Client: My target is a putative Fis-like DNA-binding protein from Gammaproteobacteria. Its sequence is: MDVPSFEQEQSGEPASSGNLASGCVLAESVRNALDQYFETLDGQSSHDLYALVMNEVERPLLACVLERCNGNQSRAAALLGLNRATLRKKLRAHGLISENGHGNGNGAQR

The starting antibody Fv is: VH: EVQLVESGGGLVQPGGSLRLSCAASGFTSSTLEMHWVRQAPGKGLEWVAYINSKFGSTYYADSVKGRFTISADTSKNTAYLQMNSLRAEDTAVYYCARDESGTKSLLFLDGYFAYWGQGTLVTVSS VL: DIQMTQSPSSLSASVGDRVTITCRASQSIIKYLAWYQQKPGKAPKLLIYSATILQSGVPSRFSGSRSGTDFTLTISSLQPEDFATYYCQQGYELPYTFGQGTKVEIK

Co-folded model of the target and the binder:
């Protein structure tokens, strides 16, 4: 039987951080969100949980990187380790660039 | 306390133009995200357009591409829908709508419309 | 575009009846499904988001469920004020799309 690797991450977290505030803010946020989500399932199974979590983490990841690159998709792709076509598809799916691929339409912003 | 108020509807001839406004108040975000959704008399809901003012991204339903332009003035917290080359089938009540853009929990970031204006009627008729 | 097929188009029911409305997505939308109630002359009102979560202020007789790409709105005991048209909407990707609606009439 394979050992759950993340469950053996340093004895499943030091006692001081396991029950206290967020020494690991990201991990605590994911745990709390999952607890809340499982409460809403009322016993129903969810086999798309990975897709759900990754989709919702992906949006702010892409948004933040694109903003730091001032809308430059080639630079953002390089930072993310994605090819540009993959990045553009993801950006479009999340509504972060226009349907025809032009982000930062610019209007009165930047 | 959150409000969306549409204005600018009216009677217009085919081929004419009209500009709708959606004034937003009570939101905490400086980014103006807005959708337009329309409903022809006796028909269902049809999504029309979206803008995200932070990234300048816009999306349109195929039925309005090339004729409608969505824009925003963030200093006035107002979105606009410029409707050109209007056709009889554009006759509808036009709603602006916005998802819950406040503090959403992770795993609950769906696109849904928690806030709607009361609608403004556009009639395209000879 | 993701098509949302809603059924039935209309139904008539008595006060106290259990009412079930279904909506099928043409592809996976995960849990990103909302239900709306619309009364004549009014804007739609959000009832349920994320397939199963009641919006604040919505009576507990309303519930939502999901099985794959099939979604269900249930009214456990229909009340006179539940006479309305109901819409589902996918919020997975733009363009967001609605079902064609279900008109609920009270006998």

Where is the site?

Consultant: It spans several helices and adjoining loops, mixing hydrophobic patches with charged residues such as E56 and R59. All structures and binding outcomes here are computational estimates, and none has been measured. Antibody residues carry HC or LC, for heavy or light chain, numbered sequentially along each; unlabelled residues are the target's.

Client: What happens with HC F55P, HC F108N, HC D110S and LC Y32D?

Consultant: Predicted binding is weaker, so the start remains the working design. Three aromatic rings go: HC F55 against A63, L66 and L96, HC F108 against Q36, Y37 and T40, and LC Y32 against L52 and E56. Losing them plausibly hurts, but the mutant has no reliable pose to inspect.

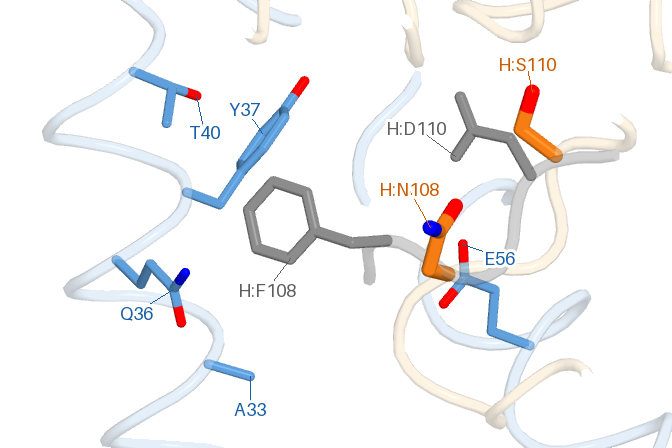
HC F108N and HC D110S overlaid on the earlier pose near Y37, T40 and E56, with old side chains gray, new ones orange and target residues blue. These views use one predicted model apiece and draw its polar contacts as dashes; the description keeps to bonds found in a majority of the models.

Client: And HC S53T with HC F55L, in CDR-H2?

Consultant: The calculation disfavors the pair. HC S53 has no stable target contact, so I suspect leucine cannot replace the broad ring of HC F55. Again, the pose is too uncertain to tell.

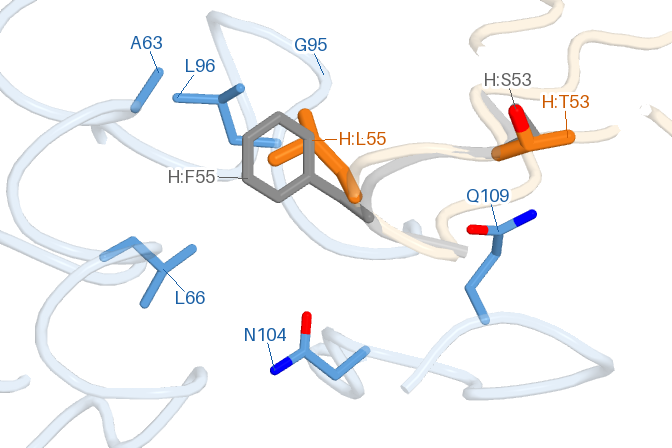
HC F55L and HC S53T overlaid on the earlier pose near A63, L66 and L96.

Client: What about HC L106P, HC F108A and HC L109S in CDR-H3, plus LC K31L?

Consultant: The predicted effect is positive, and this becomes the working design. The pose shifts. HC P106 lies against A33, Q36 and Y37, HC S109 hydrogen-bonds to E56, and HC A108 and LC L31 only graze the target. HC D110 leaves the like-charged E56 for a salt bridge with R59. That relief may help, though no single mutation can take credit.

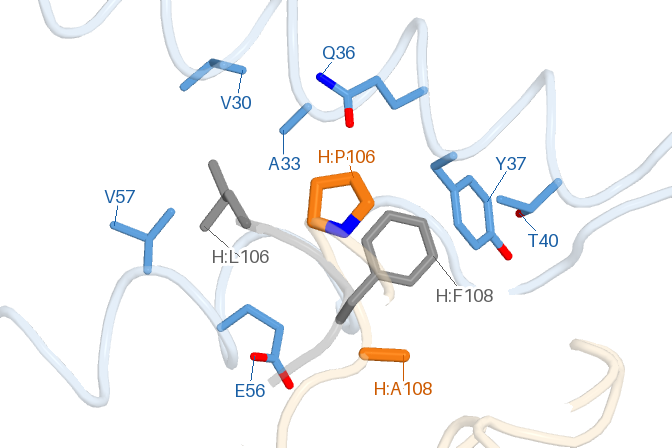
HC L106P and HC F108A beside A33, Q36, Y37 and E56.

Client: How do HC S57A and HC D110Y fare?

Consultant: They are predicted to improve binding, and both carry forward. HC 57 trades a hydrogen bond to the G95 backbone for nonpolar contact with L96, still touching I97. HC Y110 gives up the salt bridge but rests against E56 and R59 and hydrogen-bonds to N55, while HC E33 now pairs with R59. Either mutation could be responsible.

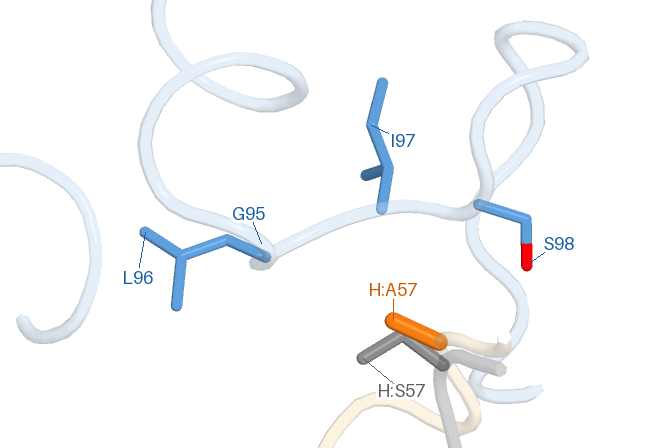
HC S57A beside G95, L96 and I97.

Client: Suppose we make HC A57N.

Consultant: Predicted binding weakens, so alanine stays. Asparagine adds hydrogen bonds to the G95 and L96 backbone, but HC F55 loses L96. The larger side chain may disturb its neighbor's packing more than the new bonds repay.

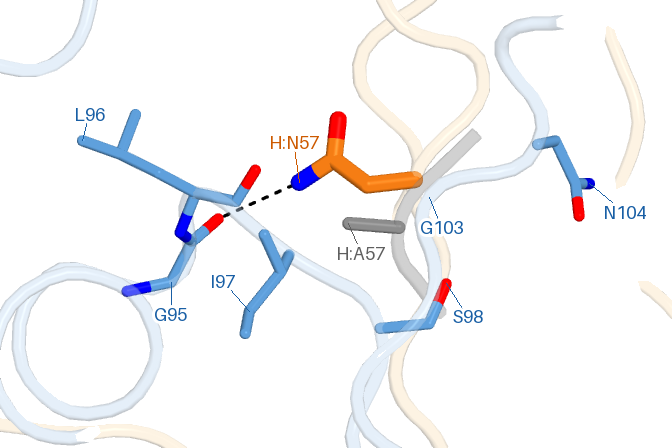
HC A57N beside G95, L96, I97 and S98.

Client: What of HC F55I, HC L107F, LC S28Y and LC I30V?

Consultant: This mutant is disfavored by the calculation. HC F107 reaches A33 and L34 as well as leucine's partners, LC Y28 hydrogen-bonds to D48, and LC V30 still meets A51 and L52. But HC I55 keeps only L96, abandoning A63, L66 and E67, which may outweigh the gains.

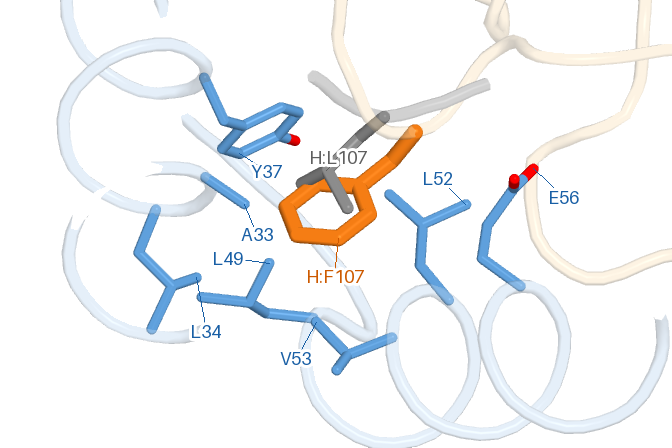
HC L107F among A33, L34, Y37, L52 and V53.

Client: And HC T103S, HC P106L, HC A108F and LC L31N?

Consultant: Predicted binding is about the same, so the working design stands. HC F108 covers Y37 and L52, and LC N31 hydrogen-bonds to Y37. However, HC L106 retains only A33, and HC L107 loses L52. HC 103 has no steady contact either way. Gains and losses may cancel.

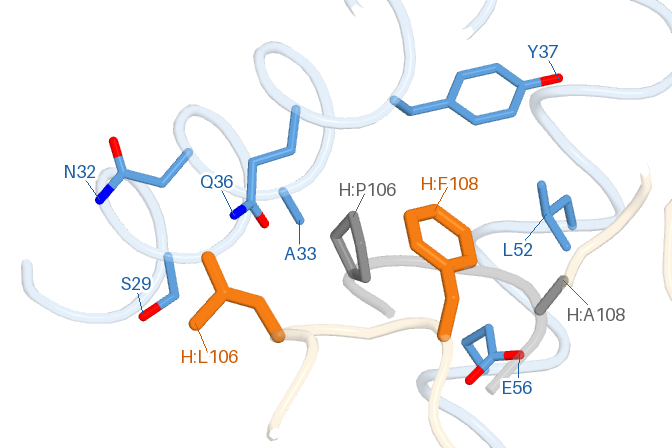
HC P106L and HC A108F near A33, Y37 and L52.

Client: What does LC T52L do, in CDR-L2?

Consultant: Predicted binding is stronger, and the mutation joins the working design. Threonine only brushes L41 and Q44, whereas leucine packs against L41. A longer nonpolar side chain seems to suit that exposed hydrophobic residue. Elsewhere, HC Y50 gains contact with G95, although two backbone hydrogen bonds go.

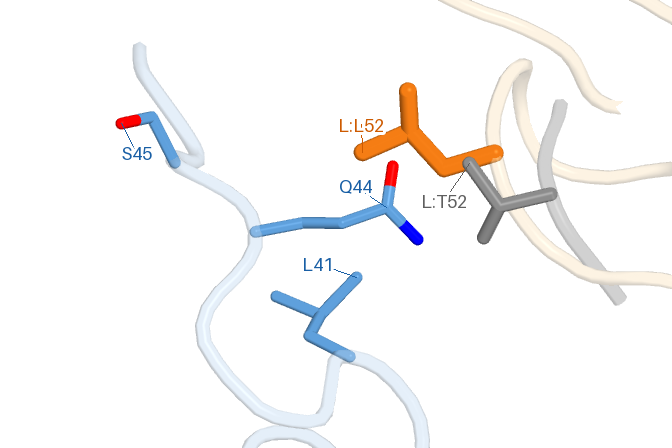
LC T52L beside L41, Q44 and S45.

Client: How about HC F55I, HC Y59G, HC Y110P and LC L94H?

Consultant: The predicted effect is strongly negative. HC I55 again holds only L96. Glycine removes HC Y59's hydrogen bonds to the R92 and I97 backbone and its packing along G95, I97 and S98. HC P110 cannot hydrogen-bond to N55, and the HC E33 bridge to R59 breaks. LC 94 stays marginal, so the lost rings are the likelier cause.

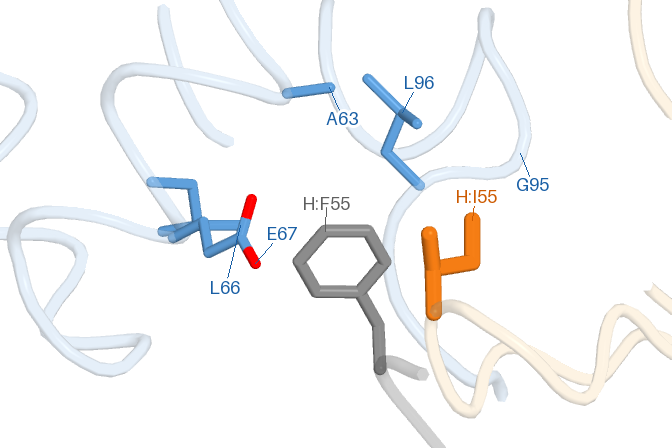
HC F55I near A63, L66, E67 and L96.

Client: And HC T103S with LC L52I?

Consultant: Together they are predicted to impair binding. LC I52 still meets L41, and HC 103 remains without steady contact, yet HC S109 loses its hydrogen bonds to E56 and HC Y110 its bond to N55. The local contacts don't explain those losses.

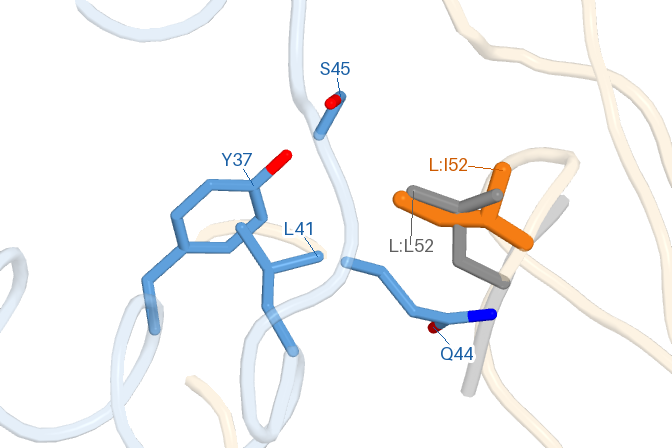
LC L52I near Y37, L41 and Q44.

Client: What comes of HC A57L and LC L94D?

Consultant: Predicted binding is much weaker. HC L57 touches L96 but loses I97, and HC F55 loses L96, as it does with asparagine at HC 57. That suggests room is limited. LC D94, like the leucine, scarcely reaches G95, though its charge could contribute. The HC E33 bridge and HC Y50 contact also vanish.

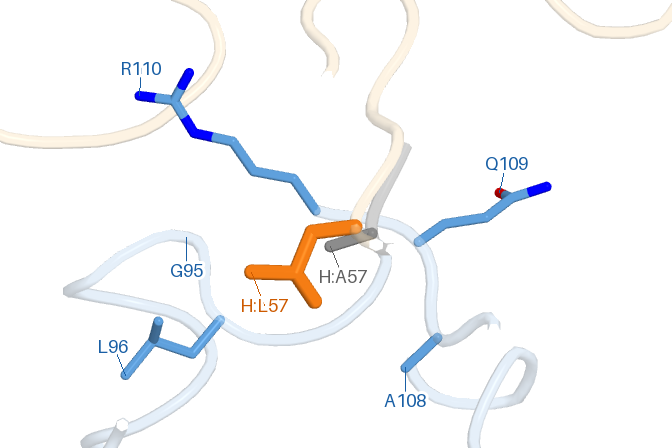
HC A57L near G95 and L96, with the old binder overlaid on the new pose.

Client: Consider HC A108S, HC Y110R, LC L52I and LC Y92R.

Consultant: The predicted effect is roughly neutral, and the working design is kept. HC R110 loses the N55 bond and sits near the like-charged R59, but hydrogen-bonds to the H94 backbone, perhaps compensating. HC 108 and LC 92 remain peripheral. LC I52 keeps L41, so isoleucine there is not always costly.

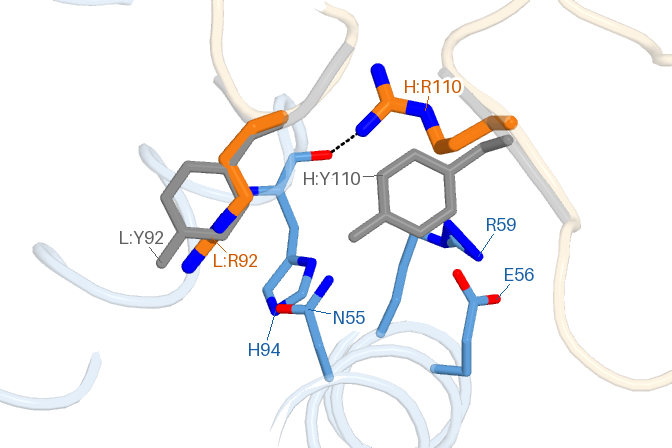
HC Y110R and LC Y92R near N55, R59 and H94.

Client: What about HC L107Y and LC L52D?

Consultant: The calculation strongly disfavors them. HC Y107 keeps Y37 and L52 and adds T40, but loses V53 and E56. LC D52 leaves L41 and merely skims Q44. Both bring polar groups to hydrophobic surfaces, a likely cost, though their shares cannot be separated.

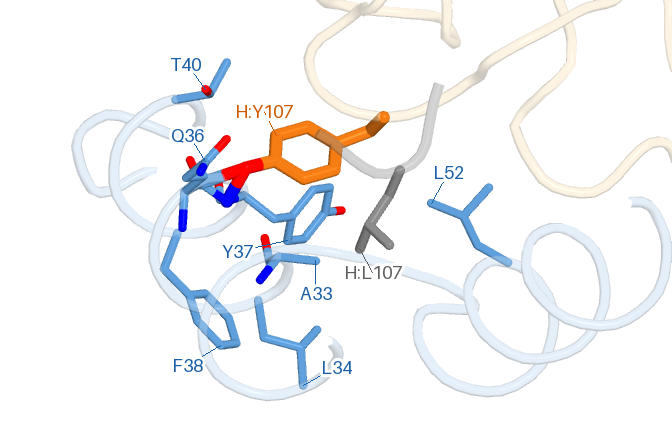
HC L107Y near Y37, T40 and L52.

Client: And HC Y50L with HC Y59G?

Consultant: Their predicted effect is negative. HC L50 hardly reaches G95, where tyrosine packs, and HC G59 again forfeits the ring's packing and hydrogen bonds. New backbone bonds from HC G56 to S98 and HC T58 to E99 apparently cannot compensate.

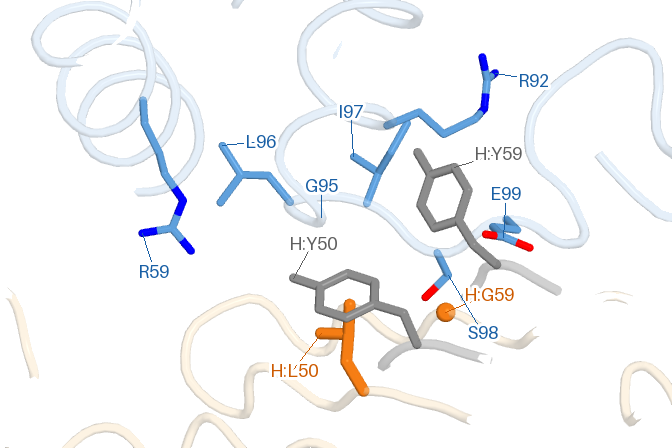
HC Y59G and HC Y50L near R92, G95, I97 and S98.

Client: Which design is best overall?

Consultant: The one carrying HC S57A, HC L106P, HC F108A, HC L109S, HC D110Y, LC K31L and LC T52L. Its predicted binding is much stronger than the start's, with moderate confidence in the interface. Its sequence is: VH: EVQLVESGGGLVQPGGSLRLSCAASGFTSSTLEMHWVRQAPGKGLEWVAYINSKFGATYYADSVKGRFTISADTSKNTAYLQMNSLRAEDTAVYYCARDESGTKSPLASYGYFAYWGQGTLVTVSS VL: DIQMTQSPSSLSASVGDRVTITCRASQSIILYLAWYQQKPGKAPKLLIYSALILQSGVPSRFSGSRSGTDFTLTISSLQPEDFATYYCQQGYELPYTFGQGTKVEIK

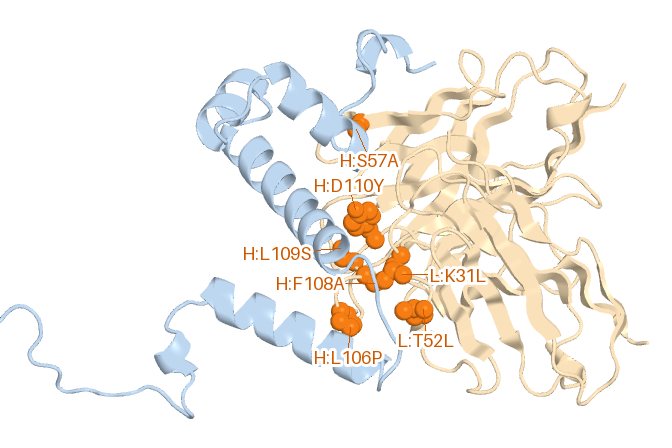
The final complex, target pale blue and binder pale orange, with side chains that differ from the start as orange spheres.

Client: So what does this target want?

Consultant: The predictions favor nonpolar side chains on its hydrophobic patches: HC F55 over A63, L66 and L96, HC L107 against Y37, L52 and V53, and LC L52 on L41. They favor HC Y59 along the G95 to S98 loop, with a small alanine at HC 57. Around N55 and E56, the best design places hydrogen-bonding groups from HC S109, HC Y110 and LC Y32, while HC E33, HC K54 and LC R66 pair with R59, E67 and D48.

They disfavor enlarging HC 57 and, on evidence from combined mutations, removing the rings at HC 55 and HC 59 or putting polar groups at HC 107 and LC 52. Extra hydrogen bonds alone do not ensure stronger predicted binding when packing is lost.